A minibinder against RNA polymerase subunit sigma-24

The binder covers a mostly helical surface of RNA polymerase subunit sigma-24 from a Flavobacteriaceae bacterium, where aliphatic and aromatic side chains lie among lysines and arginines, next to a polar loop. The starting design has three helices and meets this surface mainly with the second and third.

Target sequence, possibly one domain of the protein: MKESEFKNLYDKYFDSIRRYIYYRSSDQALATDVAQNCFLKLWEKKDFLYKKNIKALLYKMATDEFINHWRKKKREREFANEHFEIKSNEAENENEEIIKYRKKMQLILSGLGERQRSVFLMNKMDGLTISEIANYLGLSIKAVEKRMTQAWKYIKLEVGKK

Starting binder sequence: MYDEIVELAREAIRFLLRYLKDNGIFDDSVISALRAAFRAAVADILEFLSFDDDDDDDDDDEDDLRNEVYFFAALYFDRFLDRRRR

Co-folded model of the target and the binder:
């Protein structure tokens, strides 16, 4: 793999991988570290790597890295309050009602399990199809559908609360 | 029910349009992107409502329907903002 090809992959996929880990972890620093480590490992393998589905390889590498960090971090963070926030532009002088609904949405997303939240946001924020998510994460289509179903059920229950 | 969902989605999209107008963001590419966001939001709302077959509580609560529609409007609003930043 040439240096120019590696840079193109980095520019194209780094943020996608970082967002995926952020959707799972709610931790921006961890998400950045995992994404950086994935591309470092990809560069180390560049001379022997030929993949038709390099995006799936990157997601697999990120998943493995996240699982190692998540197990360690979960043990250390038993008392930490986790919250999730969709990264978006802060709107100046926006409608008060819109601010209210955005904050309620982010609170509900924070209550999702990391497996459900990541699949839901990969689908709704990143626009990935169920089939693409299944392929990238090494899951069956039914497993991804189950996580989507669980996310929808949780969201519907929570939006009905005051 | 379908007509109510469409009207609530239109109300939510009007909030997005007002935001863009108030912040001076108003061009033809924004209109095209908003049409796509509107259609996607309506599709998600219809899928979300058809997913839950428990129909004895939700049919009579207009506030619950409004909250569900506004959840998806907020989600697609943030998605729209995120994509313009890129």
């Amino acid at each position: 793999m040439k240096e120019s090809e590696f840079k193109n992959l980095y520019d194209k996929y780094f943020d996608s991988i970082r967002r995926y880990i952020y959707y799972r972890s709610s931790d921006q620093a961890l998400a950045t570290d995992v994404a950086q480590n994935c591309f470092l490992k990809l560069w180390e393998k560049k001379d022997f790597l030929y993949k038709k589905n390099i995006k799936a390889l990157l997601y697999k590498m990120a998943t493995d890295e996240f699982i190692n960090h998540w197990r360690k971090k979960k043990r250390e963070r038993e008392f930490a309050n986790e919250h999730f926030e969709i990264k978006s532009n802060e709107a100046e002088n926006e409608n008060e009602e819109i601010i209210k609904y955005r904050k309620k949405m982010q609170l509900i997303l924070s209550g999702l399990g990391e497996r459900q939240r990541s699949v839901f946001l990969m689908n709704k924020m990143d626009g990935l199809t169920i089939s693409e998510i299944a392929n990238y994460l090494g899951l069956s289509i039914k497993a991804v559908e189950k996580r989507m179903t669980q996310a929808w059920k949780y969201i519907k229950l929570e939006v009905g609360k005051k | 029910m379908y007509d109510e969902i469409v009207e609530l989605a239109r109300e939510a999209i009007r909030f997005l349009l007002r935001y863009l107008k108030d912040n001076g963001i108003f061009d033809d590419s924004v209109i095209s992107a908003l049409r796509a966001a509107f259609r996607a939001a309506v599709a998600d709302i219809l899928e979300f409502l058809s997913f839950d077959d428990d129909d004895d509580d939700d049919d009579d609560d207009e506030d619950d329907l409004r909250n569900e529609v506004y959840f998806f409007a907020a989600l697609y609003f943030d998605r729209f903002l995120d994509r313009r930043r890129r």

All structures and outcomes here are computed predictions, and none has been measured. Each trial edits the parent, meaning the best design so far, and is compared with it.

1. Changing phenylalanine 48 to leucine and alanine 74 to methionine is predicted to be beneficial. On the binder's third helix, Ala74 touches target Arg102 and Met105, while the longer Met74 also reaches Ile98 and Tyr101. On the second helix, Leu48 keeps the phenylalanine's contacts with target Trp152 and Lys156. Binder Asp44 and Glu47 now lean on that tryptophan too, and binder Tyr19 meets target Ile98. Methionine plausibly fills space that alanine leaves empty, though either edit could be responsible. Both carry forward into the new parent.

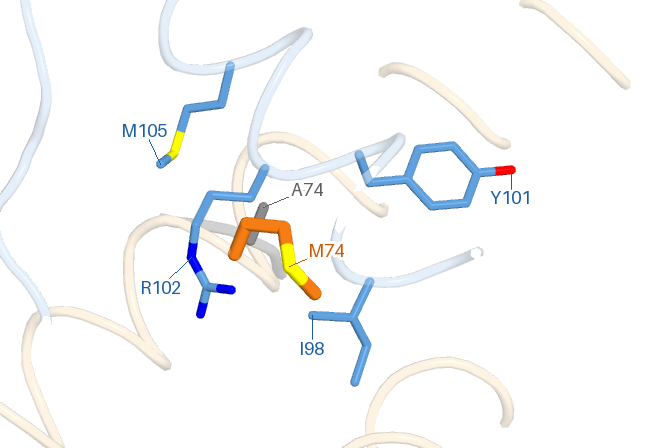
Alanine 74 to methionine, with the old side chain in gray, the new in orange, and target Ile98, Tyr101, Arg102 and Met105 in blue. Only one of the repeated predictions is pictured each time, with dashes for its possible hydrogen bonds; the text follows the consensus of the predictions, so the two can differ.

2. Aspartate 64 to phenylalanine with phenylalanine 71 to methionine gives a far poorer predicted binder. In the parent's third helix, Phe71 sits among target Met105, Ile108, Leu109, Ile155 and Val159, whereas Asp64 only grazes target Val159 and Gly160. The variant cannot be placed confidently on the target. A flexible methionine may fill this hydrophobic pocket less well than a flat ring.

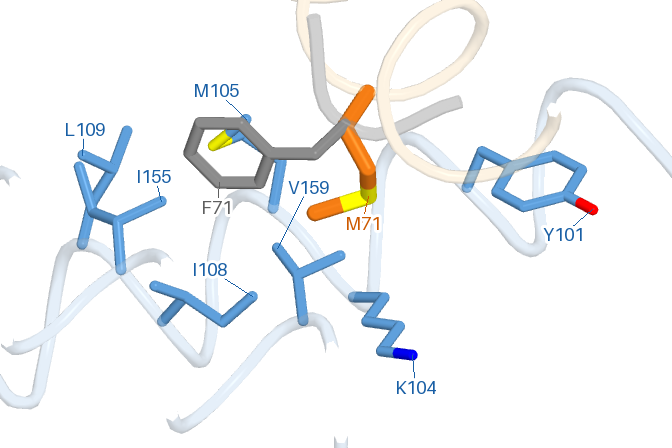
Phenylalanine 71 to methionine, shown with target Met105, Ile108, Leu109, Ile155 and Val159.

3. Together, leucine 48 to valine and tyrosine 76 to phenylalanine are predicted to be strongly deleterious. The parent's Leu48 rests against target Trp152 and Lys156, and its Tyr76, on the third helix, just reaches target Lys124. No reliable complex emerges after the edits. Valine's shorter reach may loosen the packing, but the missing tyrosine hydroxyl could also matter.

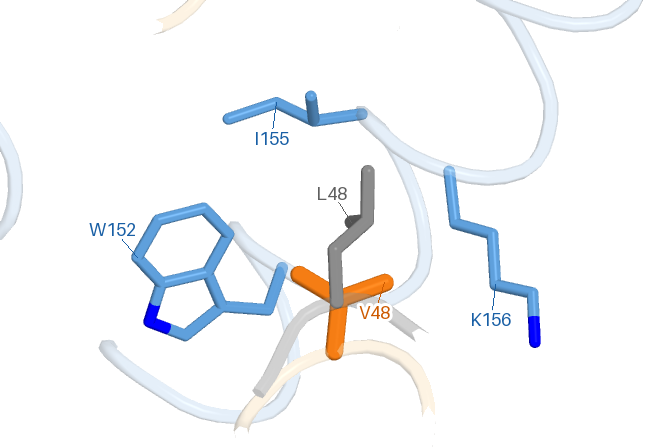
Leucine 48 to valine, beside target Trp152, Ile155 and Lys156.

4. With tyrosine 19 to histidine and leucine 81 to phenylalanine, the design is a poorer predicted binder. Tyr19, on the binder's first helix, hydrogen-bonds to the backbone of target Ala91 and lies against Asn93, Glu94 and Ile98. Histidine keeps only the last two, probably because it is shorter. Late in the binder's third helix, Leu81 brushes target Ser88 and Glu90, while Phe81 finds no steady partner. Other contacts shift both ways, with binder Met74 losing target Tyr101 and binder Phe15 gaining target Ile98.

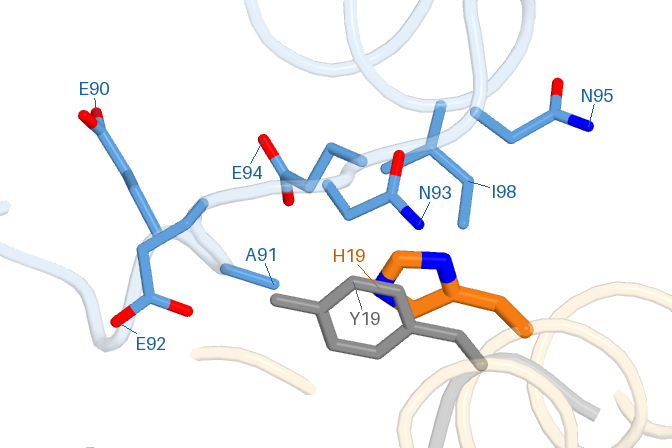
Tyrosine 19 to histidine, with target Glu90 through Asn95 and Ile98.

5. The pairing of aspartate 64 to glutamate and phenylalanine 71 to leucine is predicted to be highly deleterious. The model no longer settles on a binding position. Binder position 64 keeps its charge and has little contact to lose, so suspicion falls on Leu71, which is hydrophobic but may be too small for the pocket around target Leu109 and Ile155.

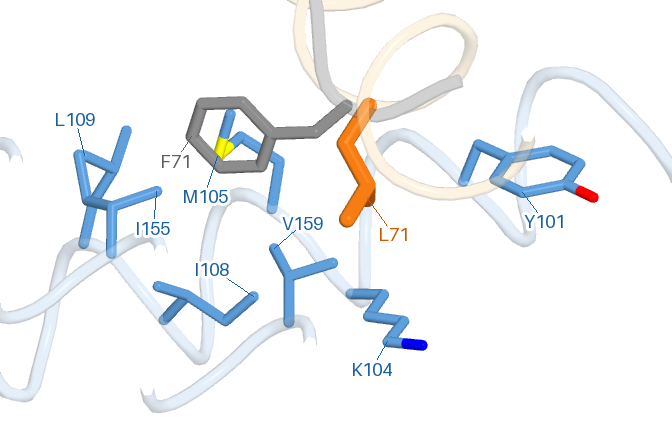
Phenylalanine 71 to leucine, with target residues including Met105, Leu109 and Ile155.

6. Leucine 75 to alanine, combined with leucine 81 to phenylalanine, makes a much poorer predicted binder. From the parent's third helix, Leu75 nestles against target Met105, Phe120, Lys124 and Met125, a largely nonpolar patch that a methyl group could hardly cover. The variant's placement is uncertain. Since the same edit at binder position 81 still allows a modelled complex in trial 4, the loss of Leu75 is the likelier cause.

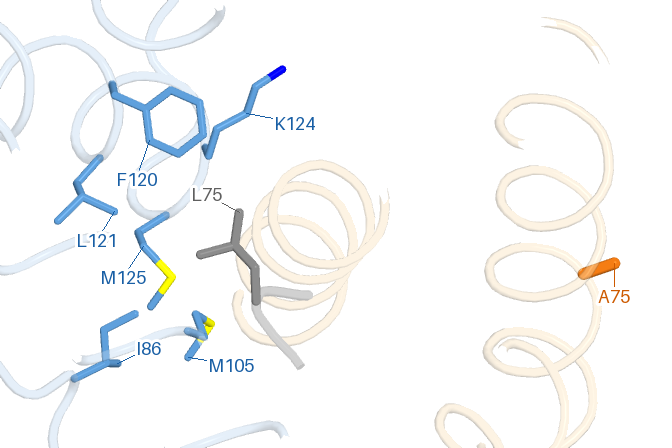
Leucine 75 to alanine, laid onto the parent's pose, with target Met105, Phe120, Lys124 and Met125.

7. Editing asparagine 23 to lysine and phenylalanine 71 to isoleucine is predicted to be strongly deleterious. Asn23, on the parent's first helix, makes only glancing contact with target Asn93. There is no trustworthy new interface to inspect, but isoleucine branches close to the backbone and may not reach as far into the target's pocket as the ring does.

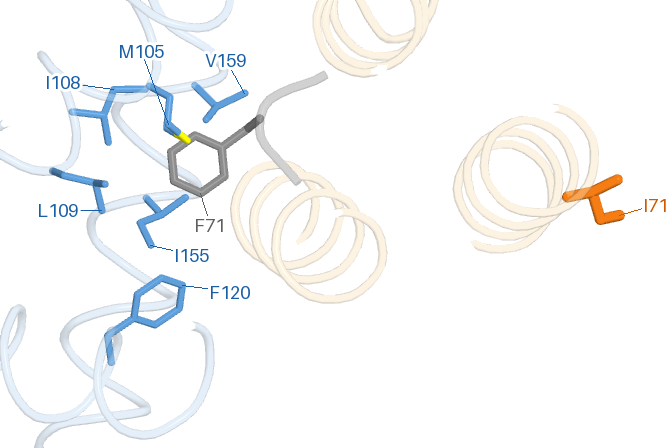
Phenylalanine 71 to isoleucine, overlaid on the parent's pose, with target Met105, Leu109, Phe120 and Ile155.

8. Phenylalanine 71 to leucine, this time with arginine 85 to alanine, yields a far poorer predicted binder. The edits remove both the pocket-filling ring and a salt bridge from the binder's tail to target Glu90, and the variant does not dock convincingly. The ionic loss may contribute, although the resemblance to trial 5 points toward the shared leucine.

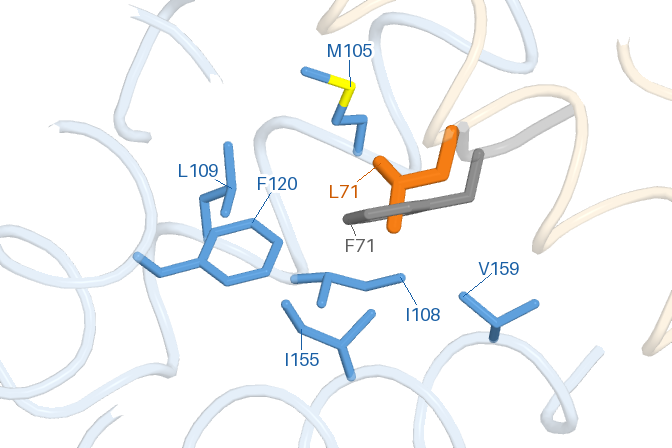
Phenylalanine 71 to leucine, near target Ile108, Leu109, Phe120 and Val159.

9. For phenylalanine 15 to aspartate plus phenylalanine 71 to isoleucine, the predicted effect is severely deleterious. Phe15, on the parent's first helix, lies against target Glu97, so an aspartate there would bring like charges together. That could compound a poor fit at binder position 71, though the new complex is too uncertain to show either effect.

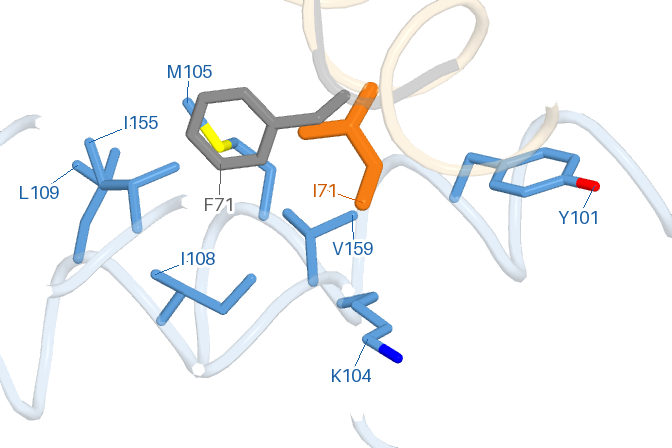
Phenylalanine 71 to isoleucine, among target Met105, Ile108, Ile155 and Val159.

10. Changing phenylalanine 15 to tyrosine and glutamate 68 to lysine is predicted to be roughly neutral. The ring at binder position 15 trades target Glu97 for Asn95 and Ile98. On the binder's third helix, Lys68 still touches target Val159 but lacks the glutamate's salt bridge to Lys156. Binder Phe51 gains a backbone hydrogen bond to that target lysine, and binder Tyr19 loses target Ile98. Gains and losses may cancel, and the parent stays.

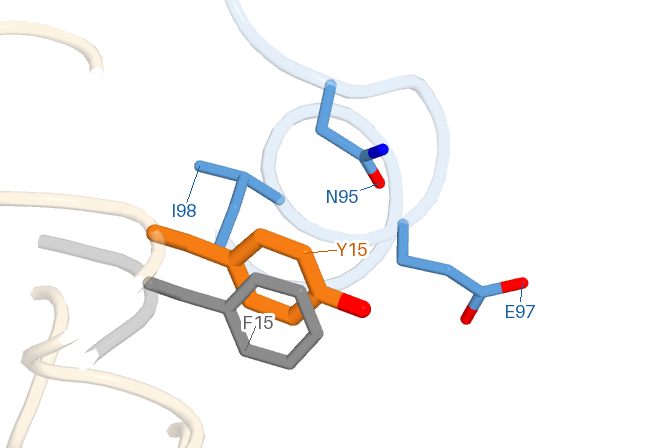
Phenylalanine 15 to tyrosine, beside target Asn95, Glu97 and Ile98.

11. Tyrosine 19 to aspartate and aspartate 78 to methionine produce a much poorer predicted binder. In the parent's third helix, Asp78 touches target Ile86 and forms a salt bridge with Arg102, which methionine cannot do. At binder position 19, a short acid replaces the ring beside target Glu94. Either change could explain why no dependable binding position is found.

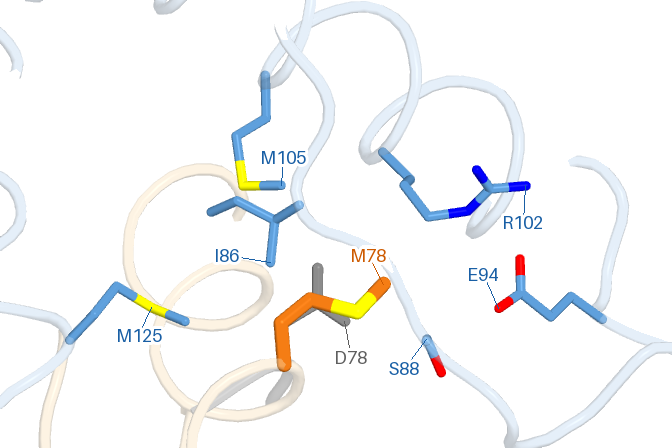
Aspartate 78 to methionine, with target residues including Ile86, Ser88 and Arg102.

12. Glutamate 47 to arginine with leucine 48 to valine is predicted to be deleterious. On the binder's second helix, Glu47 rests on target Trp152, which Arg47 only skims. Binder Val48 retains target Trp152 and Lys156, and binder Phe15 gains target Asn95 and Ile98. Looser packing around the tryptophan may be the cost. The complex survives with valine here, suggesting that the larger drop in trial 3 depends partly on the accompanying edit.

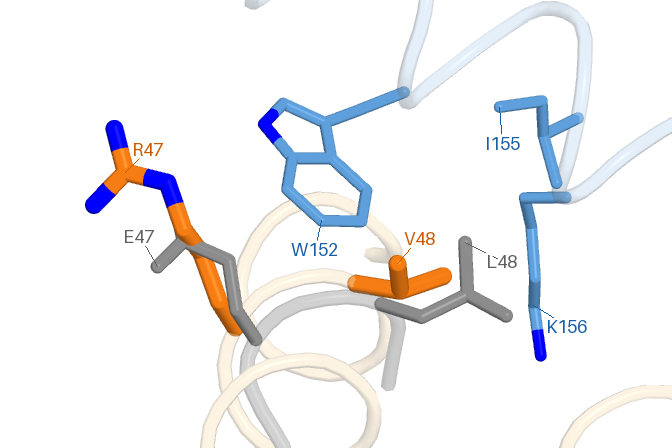
Leucine 48 to valine and glutamate 47 to arginine, with target Trp152, Ile155 and Lys156.

13. A design carrying phenylalanine 77 to isoleucine and arginine 79 to isoleucine is a far poorer predicted binder. On the parent's third helix, Arg79 hydrogen-bonds to the backbone of target Lys124 and lies along Met125, while Phe77 has marginal contact with target Arg102. Isoleucine's side chain cannot donate that bond, which is one possible reason the variant finds no clear seat.

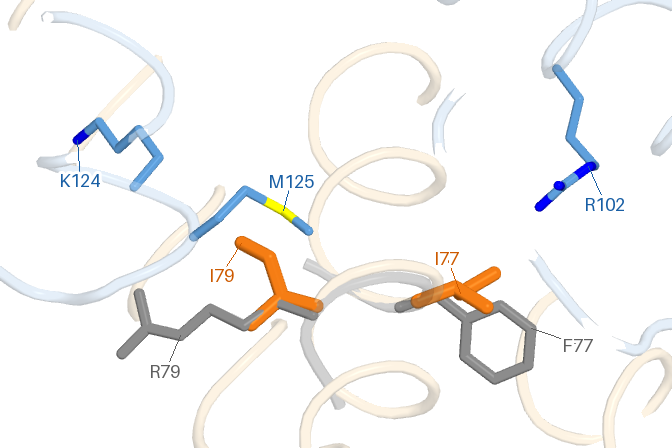
Arginine 79 to isoleucine and phenylalanine 77 to isoleucine, with target Arg102, Lys124 and Met125.

14. Arginine 66 to tryptophan and asparagine 67 to tryptophan are predicted to be highly deleterious. Both positions lie early in the binder's third helix and lightly touch target Tyr101 in the parent, with the asparagine also grazing target Lys104 and Val159. The edited complex is unreliable. These slight contacts do not explain so large a drop, though two bulky rings might crowd the rim.

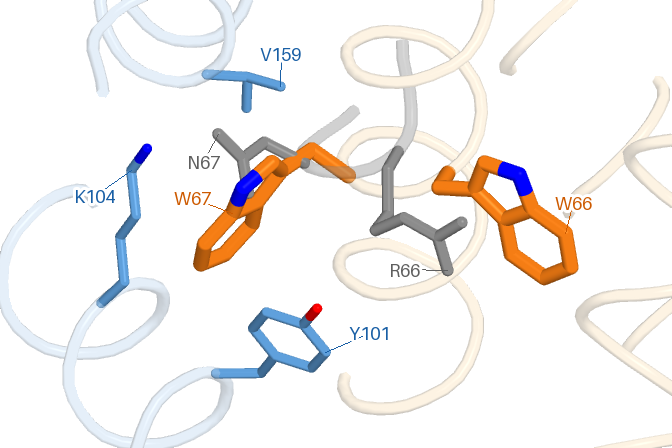
Asparagine 67 to tryptophan and arginine 66 to tryptophan, near target Tyr101, Lys104 and Val159.

15. Combining leucine 48 to isoleucine with arginine 66 to methionine gives a much poorer predicted binder. The parent's contacts, Leu48 with target Trp152 and Lys156 and Arg66 faintly with target Tyr101, give way to an uncertain placement. Like valine, isoleucine branches near the backbone and may suit this helical site less well than leucine. However, this trial and trial 14 both remove binder Arg66, so its loss may matter too.

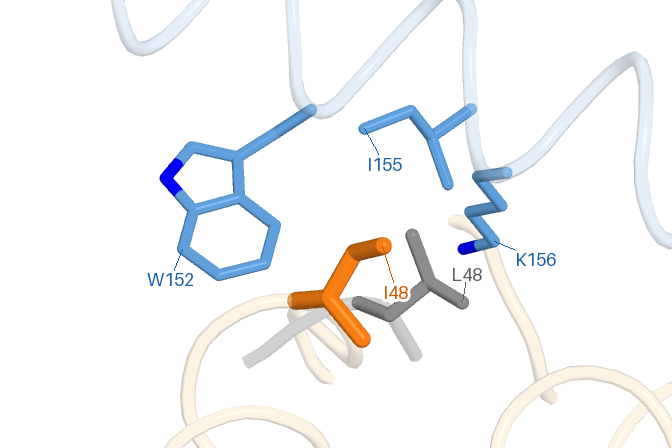
Leucine 48 to isoleucine, beside target Trp152, Ile155 and Lys156.

16. Alanine 41 to threonine with aspartate 82 to arginine is predicted to be strongly beneficial. Near the end of the binder's third helix, Asp82 scarcely reaches target Arg19. Arg82 forms a salt bridge with target Asp126, hydrogen-bonds to Tyr23 and the backbone of Met125, and lies against Met125 and Arg19. These links appear to outweigh the like charge of that target arginine. Elsewhere, binder Phe15 gains target Ile98, and binder Asp44 loses its packing against target Lys124. Thr41, on the binder's second helix, has no steady target contact, nor does the alanine it replaces. Arg82 is thus the likelier contributor, though neither edit is tested alone. Both are kept.

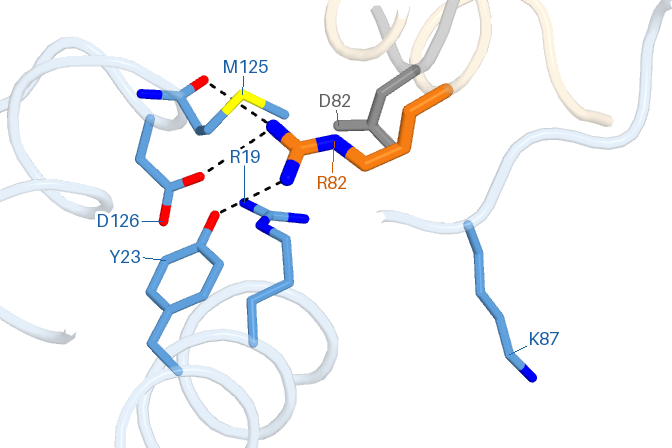
Aspartate 82 to arginine, with target Arg19, Tyr23, Met125 and Asp126.

The best design overall comes from trial 16 and differs from the start by Thr41, Leu48, Met74 and Arg82. It is a far better predicted binder than the starting design, and its interface is modelled with confidence.

Final binder sequence: MYDEIVELAREAIRFLLRYLKDNGIFDDSVISALRAAFRATVADILELLSFDDDDDDDDDDEDDLRNEVYFFAMLYFDRFLRRRRR

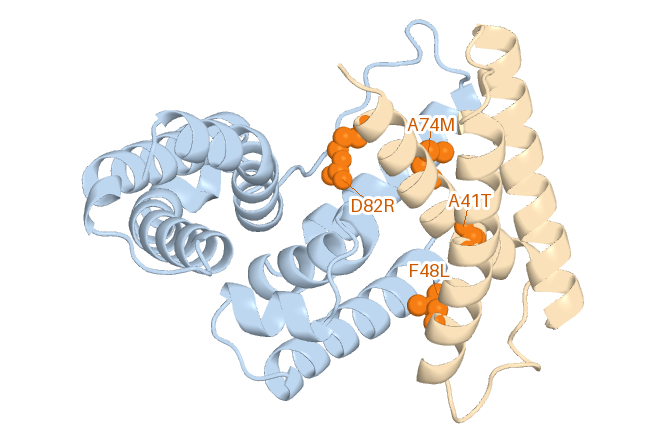
The final complex, with the target in pale blue, the binder in pale orange and the side chains that differ from the start as orange spheres.

Against this target, the predictions favor a hydrophobic core on the binder's third helix: phenylalanine at 71 for the pocket around target Leu109 and Ile155, a long methionine at 74 reaching target Ile98 and Tyr101, and leucine at 75 against target Met105 and Met125. On either side, they favor leucine at binder position 48 against target Trp152, and aromatic rings at binder positions 15 and 19 near target Ile98. The preferred polar links join binder Asp78 to target Arg102, binder Arg79 to the backbone of target Lys124, and binder Arg82 to target Asp126 and Tyr23.

The predictions disfavor non-aromatic replacements at binder position 71, truncation at 75, valine or isoleucine at 48, acids at 15 or 19, paired tryptophans at 66 and 67, and nonpolar residues at 78 or 79. Because the edits come in pairs, each preference is an inference, with the ring at 71 the most consistently supported.